A minibinder case study on ADP-ribosylation factor-like protein 2-binding protein

The target is ADP-ribosylation factor-like protein 2-binding protein.

Target sequence: MATAEEDIVCISNNDCQFDTVIGYIEDIIIDPSFSKLQHNFMEKHYEKFEECEENKLEYINVFNAYTELIEKHIEASLLKRIPGFSMKEFLKDIANKQTELDGDVFDILVSFTDFISFKEMFLDYKAAKEGRTPDLSINCSKNG

Starting binder sequence: SEEEEEIIEEIEETAEFRRALLSIAIRYIRENGPPSEELKRKIRFVMFLFNLQLYVLRRRLNQ

Predicted starting complex, target first:
Amino acid sequence: MATAEEDIVCISNNDCQFDTVIGYIEDIIIDPSFSKLQHNFMEKHYEKFEECEENKLEYINVFNAYTELIEKHIEASLLKRIPGFSMKEFLKDIANKQTELDGDVFDILVSFTDFISFKEMFLDYKAAKEGRTPDLSINCSKNG
Amino acid sequence: SEEEEEIIEEIEETAEFRRALLSIAIRYIRENGPPSEELKRKIRFVMFLFNLQLYVLRRRLNQ
């Protein structure tokens, strides 16, 4: 029972605290309340993009609204588990680790989801949604 | 099983949601030039959370 802990040693100091916060975040994002927030947000805003105008300013407002919603939810949930938790300090820890890895995490994410690949995925997503709701696309224009 | 089917649906919905939001940010960058530091931070955080969520869901599916 006790012999397994010596090799899976917490990498001393800062990595143990960081890993602890990550573990709590994993519990938060798997909780049904988190998925429900995401689902409600998508349902509330998705139709704006398909119905009519592709207003580019509206796009970024939706992105910012999502970011604010999720940041508040994560921060509030972490405060219940870690009194005195600071989102600012956590975000600094993430940035420091990325700097130590020479930005590997960010570069890896960008490489996996290359801007060209993202564009192609967006086109596939739009085509799938138009197949699921073709009448919305027709009604957005003056219909034939 | 029903549990596995529910997890697979969550994975698909999460991946679609990640794609839709990232496409918004990419389109904004293409139309408005290089992103600000604040926009980069938001994209990084959102992508981090989505990728973590997908990672945990896929691990649970294999359990």

All structures and outcomes below are computed, not measured, so the binding effects described could differ from what an experiment would show.

Trial 1 combined two mutations on the binder's second helix, Lys42→Tyr + Phe48→Asp. The pair is expected to hurt binding badly. Lys42 had lain against target Phe63 and Thr67 and hydrogen-bonded to target Asn64, while Phe48 had covered target Ile22. With both changed, the model could not place the binder reliably, so there are no new contacts to compare. A likely contributor is the charge of Asp where a greasy ring had met Ile22, though the pair cannot be separated. The starting design remained the best design so far.

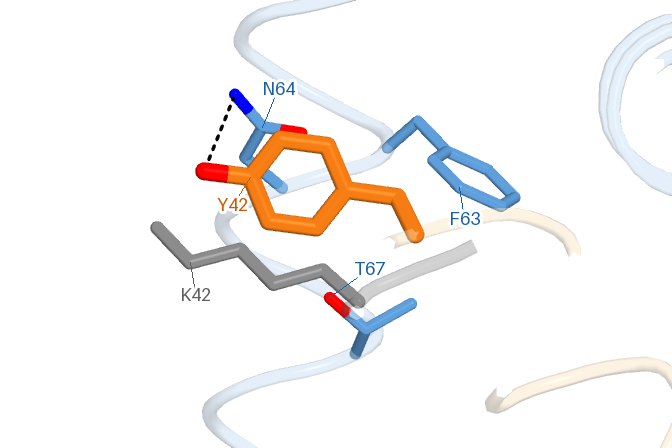
Binder mutation Lys42→Tyr near target Phe63, Asn64 and Thr67, with the old side chain in gray, the new one in orange and target residues in blue. In every panel, a dashed line is a polar contact in that particular model; the description keeps to bonds found in a majority of the models.

Trial 2 changed the first helix with Arg18→Glu + Leu21→Ile. Predicted affinity increased, and this version became the best design so far. Residue 18 had no lasting contact with the target before or after. Residue 21 had touched target Tyr66, and as Ile it reached Phe63 as well. Nearby, binder Ile24 gained contacts with target Val62 and Phe63, and Leu49 gained one with Ile70. The fuller nonpolar contact probably helped, but the trial does not isolate either mutation.

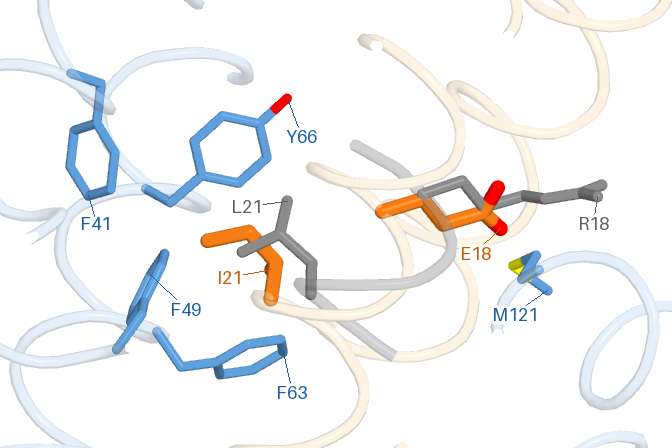
Binder mutations Leu21→Ile and Arg18→Glu, with target Phe41, Phe49, Phe63, Tyr66 and Met121.

Trial 3 brought in Tyr28→Met on helix 1 + Leu39→Tyr on helix 2. The result is predicted to bind far worse than the best design so far, which was kept. Yet Met28 still touched target Ile60, as Tyr28 had, and Tyr39 still touched target Phe63, as Leu39 had. The binder shifted, losing contacts from Pro35 to target Phe106 and from Arg44 to target Gln98. Those losses seem small for so large a drop, so the contacts do not fully explain it.

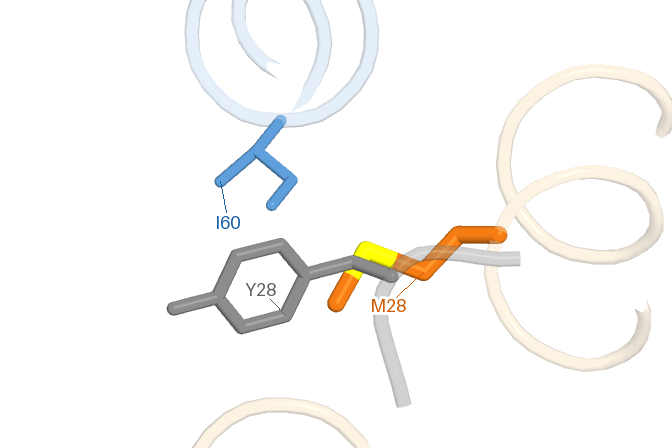
Binder mutation Tyr28→Met beside target Ile60.

Trial 4 enlarged two helix 1 side chains, Leu22→Phe + Ala25→Leu. This design ranked lower, and the best design so far stayed in place. Phe22 made new contacts with target Leu109 and Phe112, where Leu22 had made none that lasted, and Leu25 kept Ala25's contact with target Phe63. However, binder Ile24 lost Phe63 and Pro35 lost Phe106. Perhaps the added bulk disturbed neighbors that already fitted well.

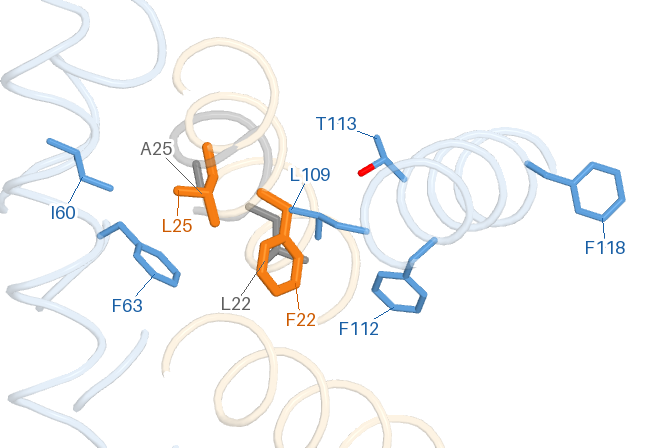
Binder mutations Ala25→Leu and Leu22→Phe, with target Ile60, Phe63, Leu109, Phe112, Thr113 and Phe118.

Trial 5 placed two large aromatics on helix 1, Ala15→Trp + Arg30→Trp. It is expected to be a weaker binder, so the best design so far was unchanged. Trp15 found no lasting partner on the target, just like Ala15. Arg30 had only grazed target Val110 and Phe112; Trp30 settled against Phe115 instead. Binder Ile24 lost its contact with target Val62. One new aromatic contact evidently did not make up for the rest, and the contacts do not show why.

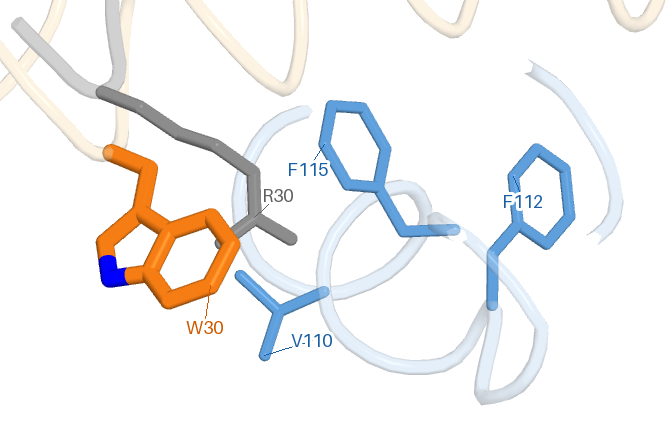
Binder mutation Arg30→Trp, with target Val110, Phe112 and Phe115.

Trial 6 paired Pro35→Ile, in the loop between the helices, + Arg44→Asp on helix 2. Predicted affinity decreased, and the best design so far was retained. Pro35 had rested on target Phe106, a contact Ile35 did not keep. Arg44 had lain along target Gln98; Asp44 instead sat near target Asp102. Repulsion between these two negative charges is a plausible part of the loss, alongside the missing loop contact.

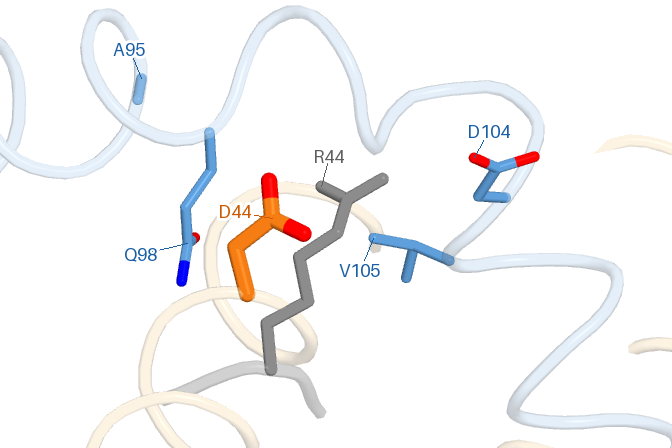
Binder mutation Arg44→Asp, with target Ala95, Gln98, Asp104 and Val105.

Trial 7 tested Glu18→Met + Tyr28→Asp, both on helix 1. The variant is predicted to bind worse, and the best design so far carried on. Residue 18 stayed without a lasting target contact. Asp28 still touched target Ile60, but it put a charge against a nonpolar side chain where an aromatic ring had been, which probably suits the site less. Farther away, binder Gln53 lost its hydrogen bond to target Gln38.

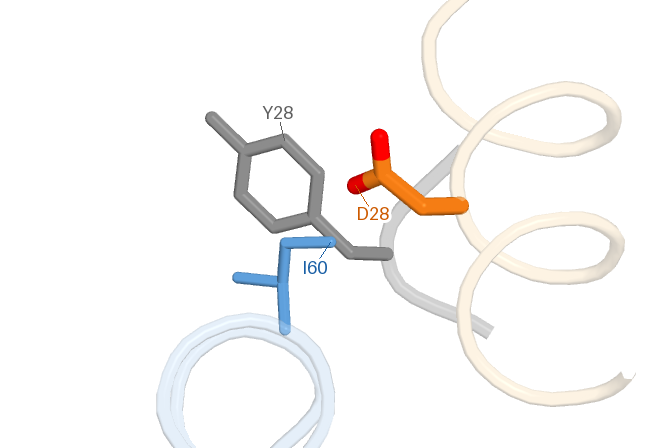
Binder mutation Tyr28→Asp beside target Ile60.

Trial 8 joined Glu12→Gln on helix 1 + Lys42→Ile on helix 2. It ranked far lower, leaving the best design so far as it was. Glu12 had no lasting target contact, whereas Lys42 touched target Phe63 and Thr67 and hydrogen-bonded to Asn64. The model again gave no dependable placement. Ile cannot make a side-chain hydrogen bond to Asn64, so losing that polar partner may matter, although residue 12 changed too.

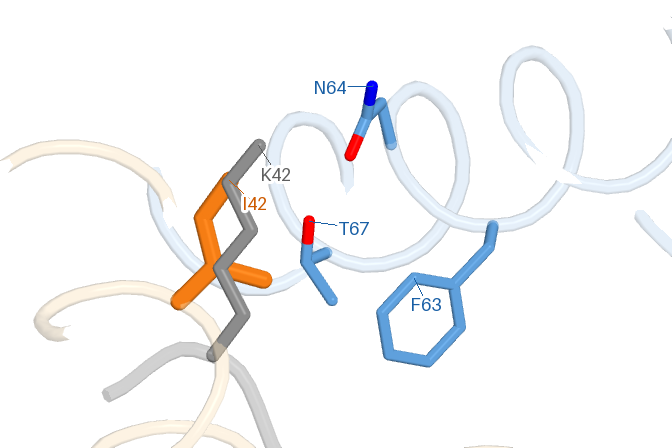
Binder mutation Lys42→Ile, with target Phe63, Asn64 and Thr67.

Trial 9 trimmed helix 1 with Arg27→Ala + Ile29→Val. Predicted affinity was about the same, and the mutations were not carried forward. Arg27 had no lasting contact to lose, and Val29 kept Ile29's contact with target Phe106. The only recorded loss was binder Arg44 against target Gln98. Val and Ile are both nonpolar and similar in shape, which fits the small effect.

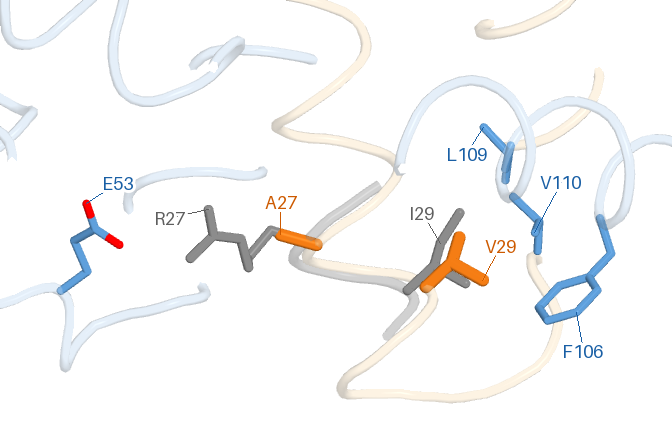
Binder mutations Arg27→Ala and Ile29→Val, with target Glu53, Phe106, Leu109 and Val110.

Trial 10 introduced Arg19→Trp on helix 1 + Pro35→Trp in the loop. This pair is expected to hurt, and the best design so far was kept. Trp19 made only a glancing contact with target Ile116, and Trp35 held on to target Phe106 as Pro35 had. Binder Leu49 lost target Ile70. The large rings thus brought little new contact, though this does not account for the decline with certainty.

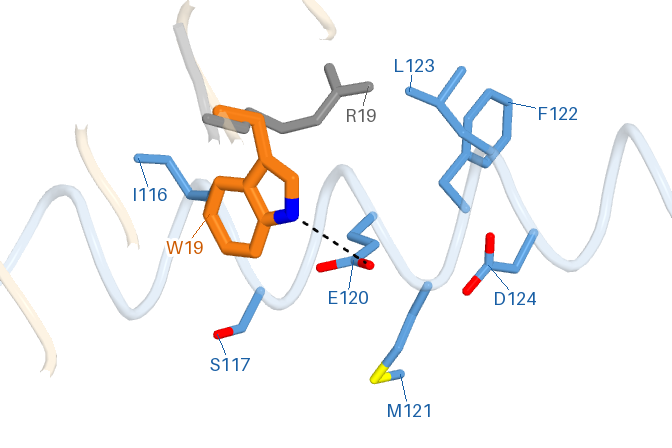
Binder mutation Arg19→Trp, with target Ile116, Ser117, Glu120, Met121, Phe122, Leu123 and Asp124.

Trial 11 altered the far half of helix 2 with Gln53→Arg + Arg60→Lys. It is predicted to bind worse than the best design so far, which stood. Gln53 had touched target Phe34 and hydrogen-bonded to Gln38. Arg53 kept Phe34, added Ile29, and hydrogen-bonded to Ser35 and the backbone of Ile29, but gave up Gln38. Lys60 touched target Ile30 more lightly than Arg60 had. The binder also shifted, losing contacts with target Phe63, Phe106 and Leu109, which may outweigh the local gains.

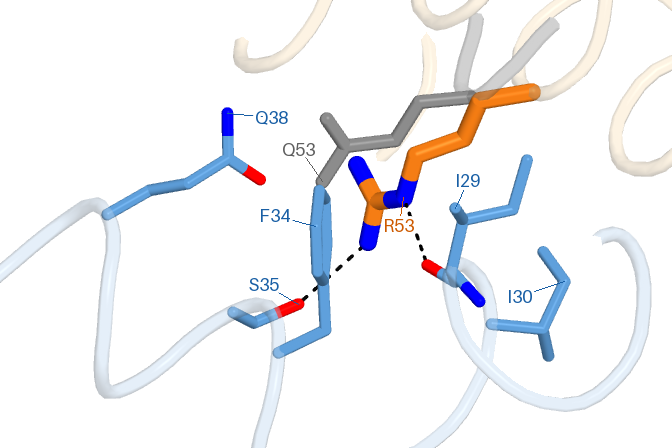
Binder mutation Gln53→Arg, with target Ile29, Ile30, Phe34, Ser35 and Gln38.

Trial 12 made two neighboring changes on helix 1, Ser23→Gly + Ile24→Leu. The pair is expected to help, and it became the best design so far. Residue 23 had no lasting target contact either way. Leu24 kept Ile24's contacts with target Tyr59, Val62 and Phe63 and added Phe49. Binder Ile21 also gained Phe41, and Arg27 gained Tyr59. Broader nonpolar contact is a reasonable explanation, but Gly23 may have contributed.

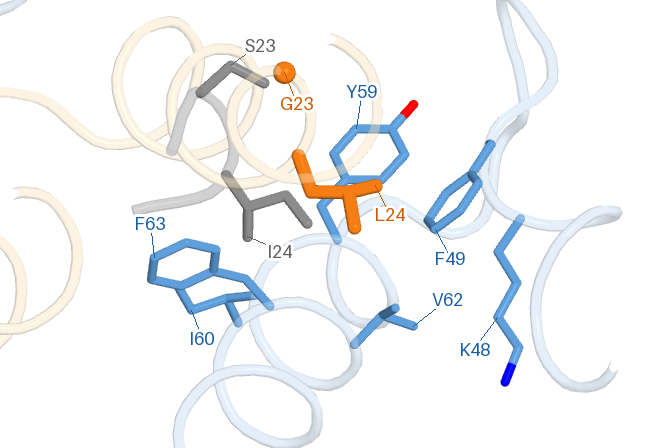
Binder mutations Ile24→Leu and Ser23→Gly, with target Lys48, Phe49, Tyr59, Ile60, Val62 and Phe63.

Trial 13 combined Val46→Tyr + Gln53→Arg on helix 2. Predicted affinity decreased sharply, so the best design so far held its place. Val46 had touched target Phe63 and Tyr66; Tyr46 kept only Tyr66. Arg53 retained Phe34 and the hydrogen bond to Gln38, while adding Ile29 and Ser35. Contacts with target Phe41, Thr67 and Ile70 disappeared elsewhere. The larger, more polar Tyr46 may have fitted poorly, but both mutations remain suspects.

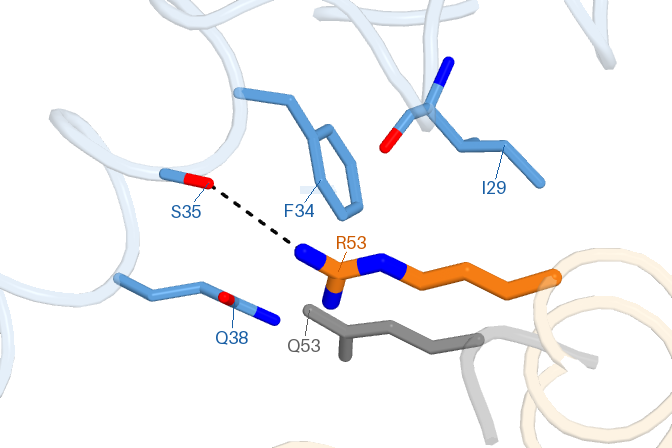
Binder mutation Gln53→Arg, with target Ile29, Phe34, Ser35 and Gln38.

Trial 14 tried Ile26→Ala on helix 1 + Asn51→Asp on helix 2. The variant ranked level with the best design so far, which was not replaced. Ile26 had no lasting contact, while the smaller Ala26 touched target Leu109 and Phe115. Residue 51 contacted nothing lasting in either form. Binder Met47 gained target Val105. These modest additions brought no predicted benefit.

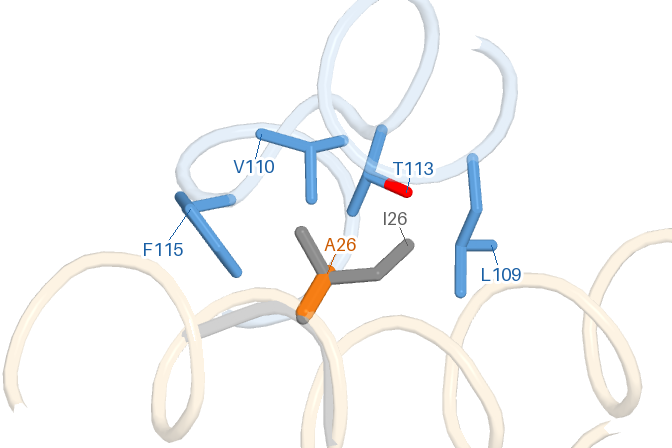
Binder mutation Ile26→Ala, with the old binder laid onto the new pose and target Leu109, Val110, Thr113 and Phe115 shown.

Trial 15 returned to helix 1 with Leu24→Val + Arg27→Tyr. No real change in binding is predicted, and the best design so far stayed. Val24 kept target Phe49, Tyr59 and Phe63, exchanging Val62 for Phe118. Arg27 had touched Tyr59; Tyr27 moved to Asn55, Phe115 and Phe118. The gains and losses may roughly cancel, since both residues remained in contact with aromatic target side chains.

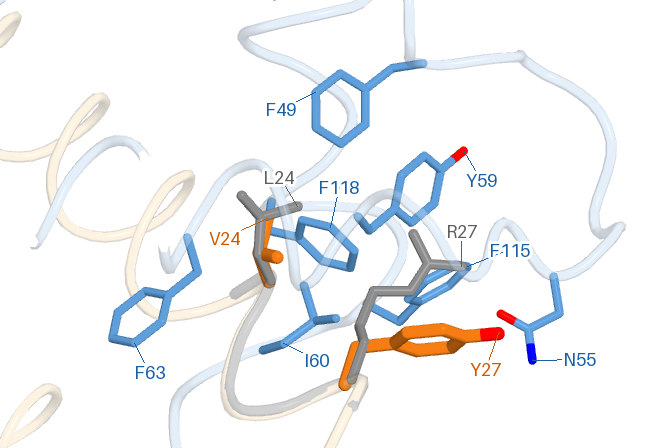
Binder mutations Leu24→Val and Arg27→Tyr, with the old binder laid onto the new pose and target Phe49, Asn55, Tyr59, Ile60, Phe63, Phe115 and Phe118 shown.

Trial 16 paired Leu24→Ile on helix 1 + Gln53→Thr on helix 2. It is expected to bind about equally well, so the best design so far was left alone. Ile24 kept all of Leu24's contacts and added target Phe118. Thr53 merely brushed Ile29, losing Phe34 and the hydrogen bond to Gln38. After a shift, binder Thr14 made contact with Phe34 and hydrogen-bonded to Gln38, possibly compensating.

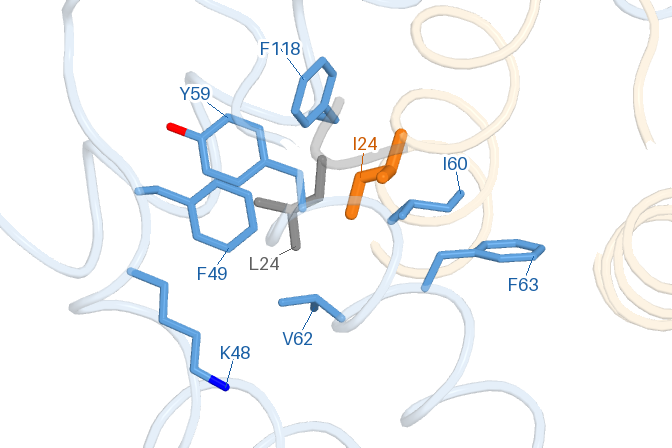
Binder mutation Leu24→Ile, with target Lys48, Phe49, Tyr59, Ile60, Val62, Phe63 and Phe118.

Trial 17 put Ile26→Leu on helix 1 together with Gln53→Asn on helix 2. This is predicted to be a weaker binder, and the best design so far remained. Leu26 gained target Leu109, but Asn53 only skimmed Ile29 and lost Phe34 and Gln38. Thr14 again took up Phe34 and Gln38, while contacts with Phe41, Tyr59 and Tyr66 were lost elsewhere. Because similar shifts accompanied the previous trial's unchanged result, the contacts do not settle the cause.

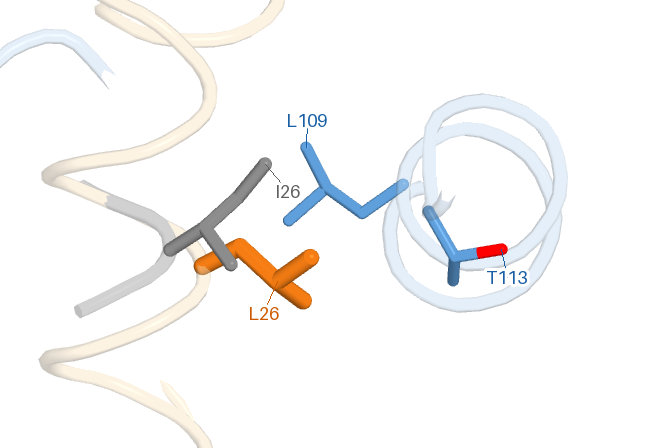
Binder mutation Ile26→Leu, with the old binder laid onto the new pose and target Leu109 and Thr113 shown.

Trial 18 tested Arg27→Ala on helix 1 + Ile43→Phe on helix 2. Predicted affinity barely moved, and the best design so far was kept. Ala27 still touched target Tyr59 and added Phe118. Phe43 held Ile43's contact with Phe63 and gained Phe106 and Leu109. The extra aromatic contact gave no clear predicted advantage, a reminder that more contacts need not mean stronger binding.

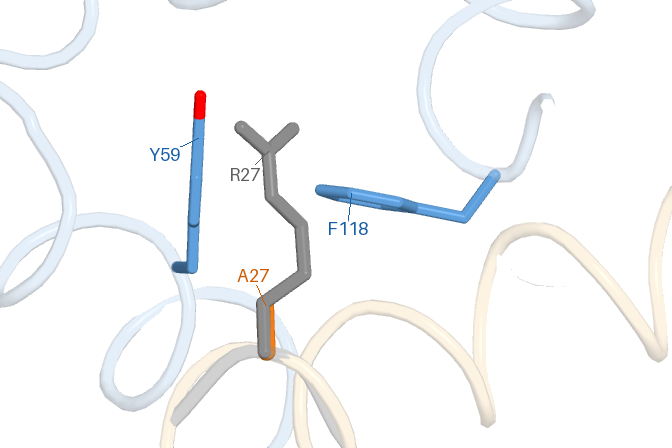
Binder mutation Arg27→Ala, with the old binder laid onto the new pose and target Tyr59 and Phe118 shown.

Trial 19 changed one residue on each helix, Glu16→Tyr + Leu49→Met. It is predicted to bind better and became the best design so far. Glu16 had no lasting contact, whereas Tyr16 met target Met121, Phe122 and Tyr125. Leu49 had touched Ile70; Met49 reached Ile25, Ile29, Phe34, Ile70 and Ile74. The binder shifted, and Glu13 gained a hydrogen bond to target His39. Replacing a charge with an aromatic ring, and widening nonpolar contact, plausibly helped together; neither share is known.

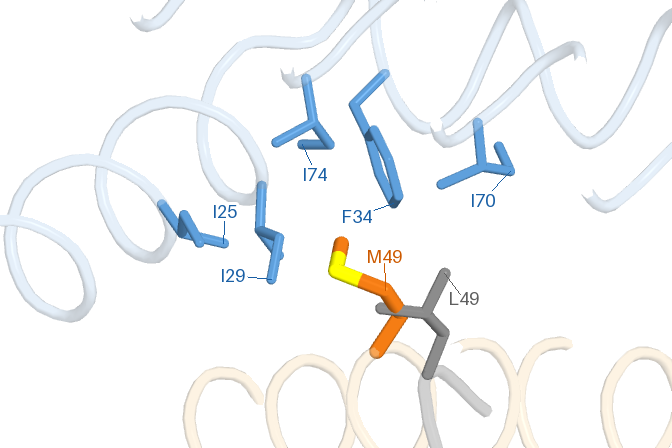
Binder mutation Leu49→Met, with target Ile25, Ile29, Phe34, Ile70 and Ile74.

The design from trial 19 was the overall best, and it is predicted to bind far better than the starting design. It carries Glu16→Tyr, Arg18→Glu, Leu21→Ile, Ser23→Gly, Ile24→Leu and Leu49→Met.

Final binder sequence: SEEEEEIIEEIEETAYFERAILGLAIRYIRENGPPSEELKRKIRFVMFMFNLQLYVLRRRLNQ

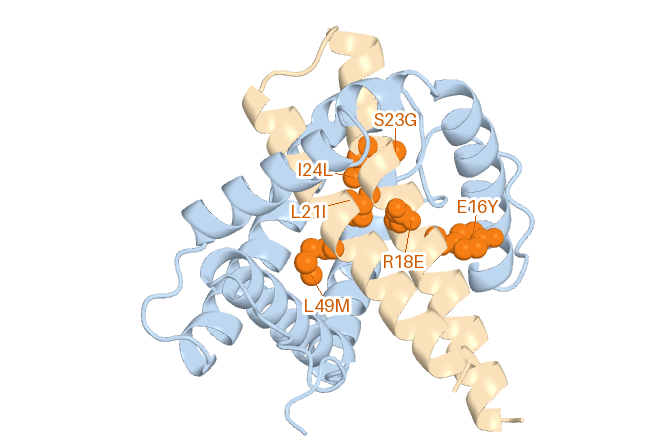
The whole final complex, with the target in pale blue, the binder in pale orange and the side chains that differ from the start as orange spheres.

The predictions favor a two-helix binder that presents a nonpolar face to this target. On helix 1, positions 21 and 24 meet target Phe49 and Phe63 with aliphatic side chains. Position 24 accepted Ile, Leu or Val with little apparent difference in the later pairings, so nonpolar character seems to matter more there than exact shape. Tyr16 suits the patch of Met121, Phe122 and Tyr125. On helix 2, Phe48, Met49, Leu52 and Val56 cover a surface rich in isoleucine, including Ile22, Ile25 and Ile29.

Polar side chains have a place too. Lys42 pairs contact with Phe63 and a hydrogen bond to Asn64; both pairs that replaced it were predicted to do far worse. At the edges, modelled salt bridges link binder Glu13 to target Lys129, Glu31 to Lys56, Arg41 to Glu71 and Arg59 to Glu26. Gln53 is worth keeping by default, though Thr was tolerated in one pairing.

The predictions advise against acidic residues at 28, 44 and 48, and against Tyr at 39 or 46, with the caution that each was tested alongside another mutation. Large aromatics at 15, 19, 22, 30 and 35 also came with losses. Position 27 was forgiving, accepting Ala or Tyr without clear change. Above all, a new contact is best judged by whether the rest of the interface survives it.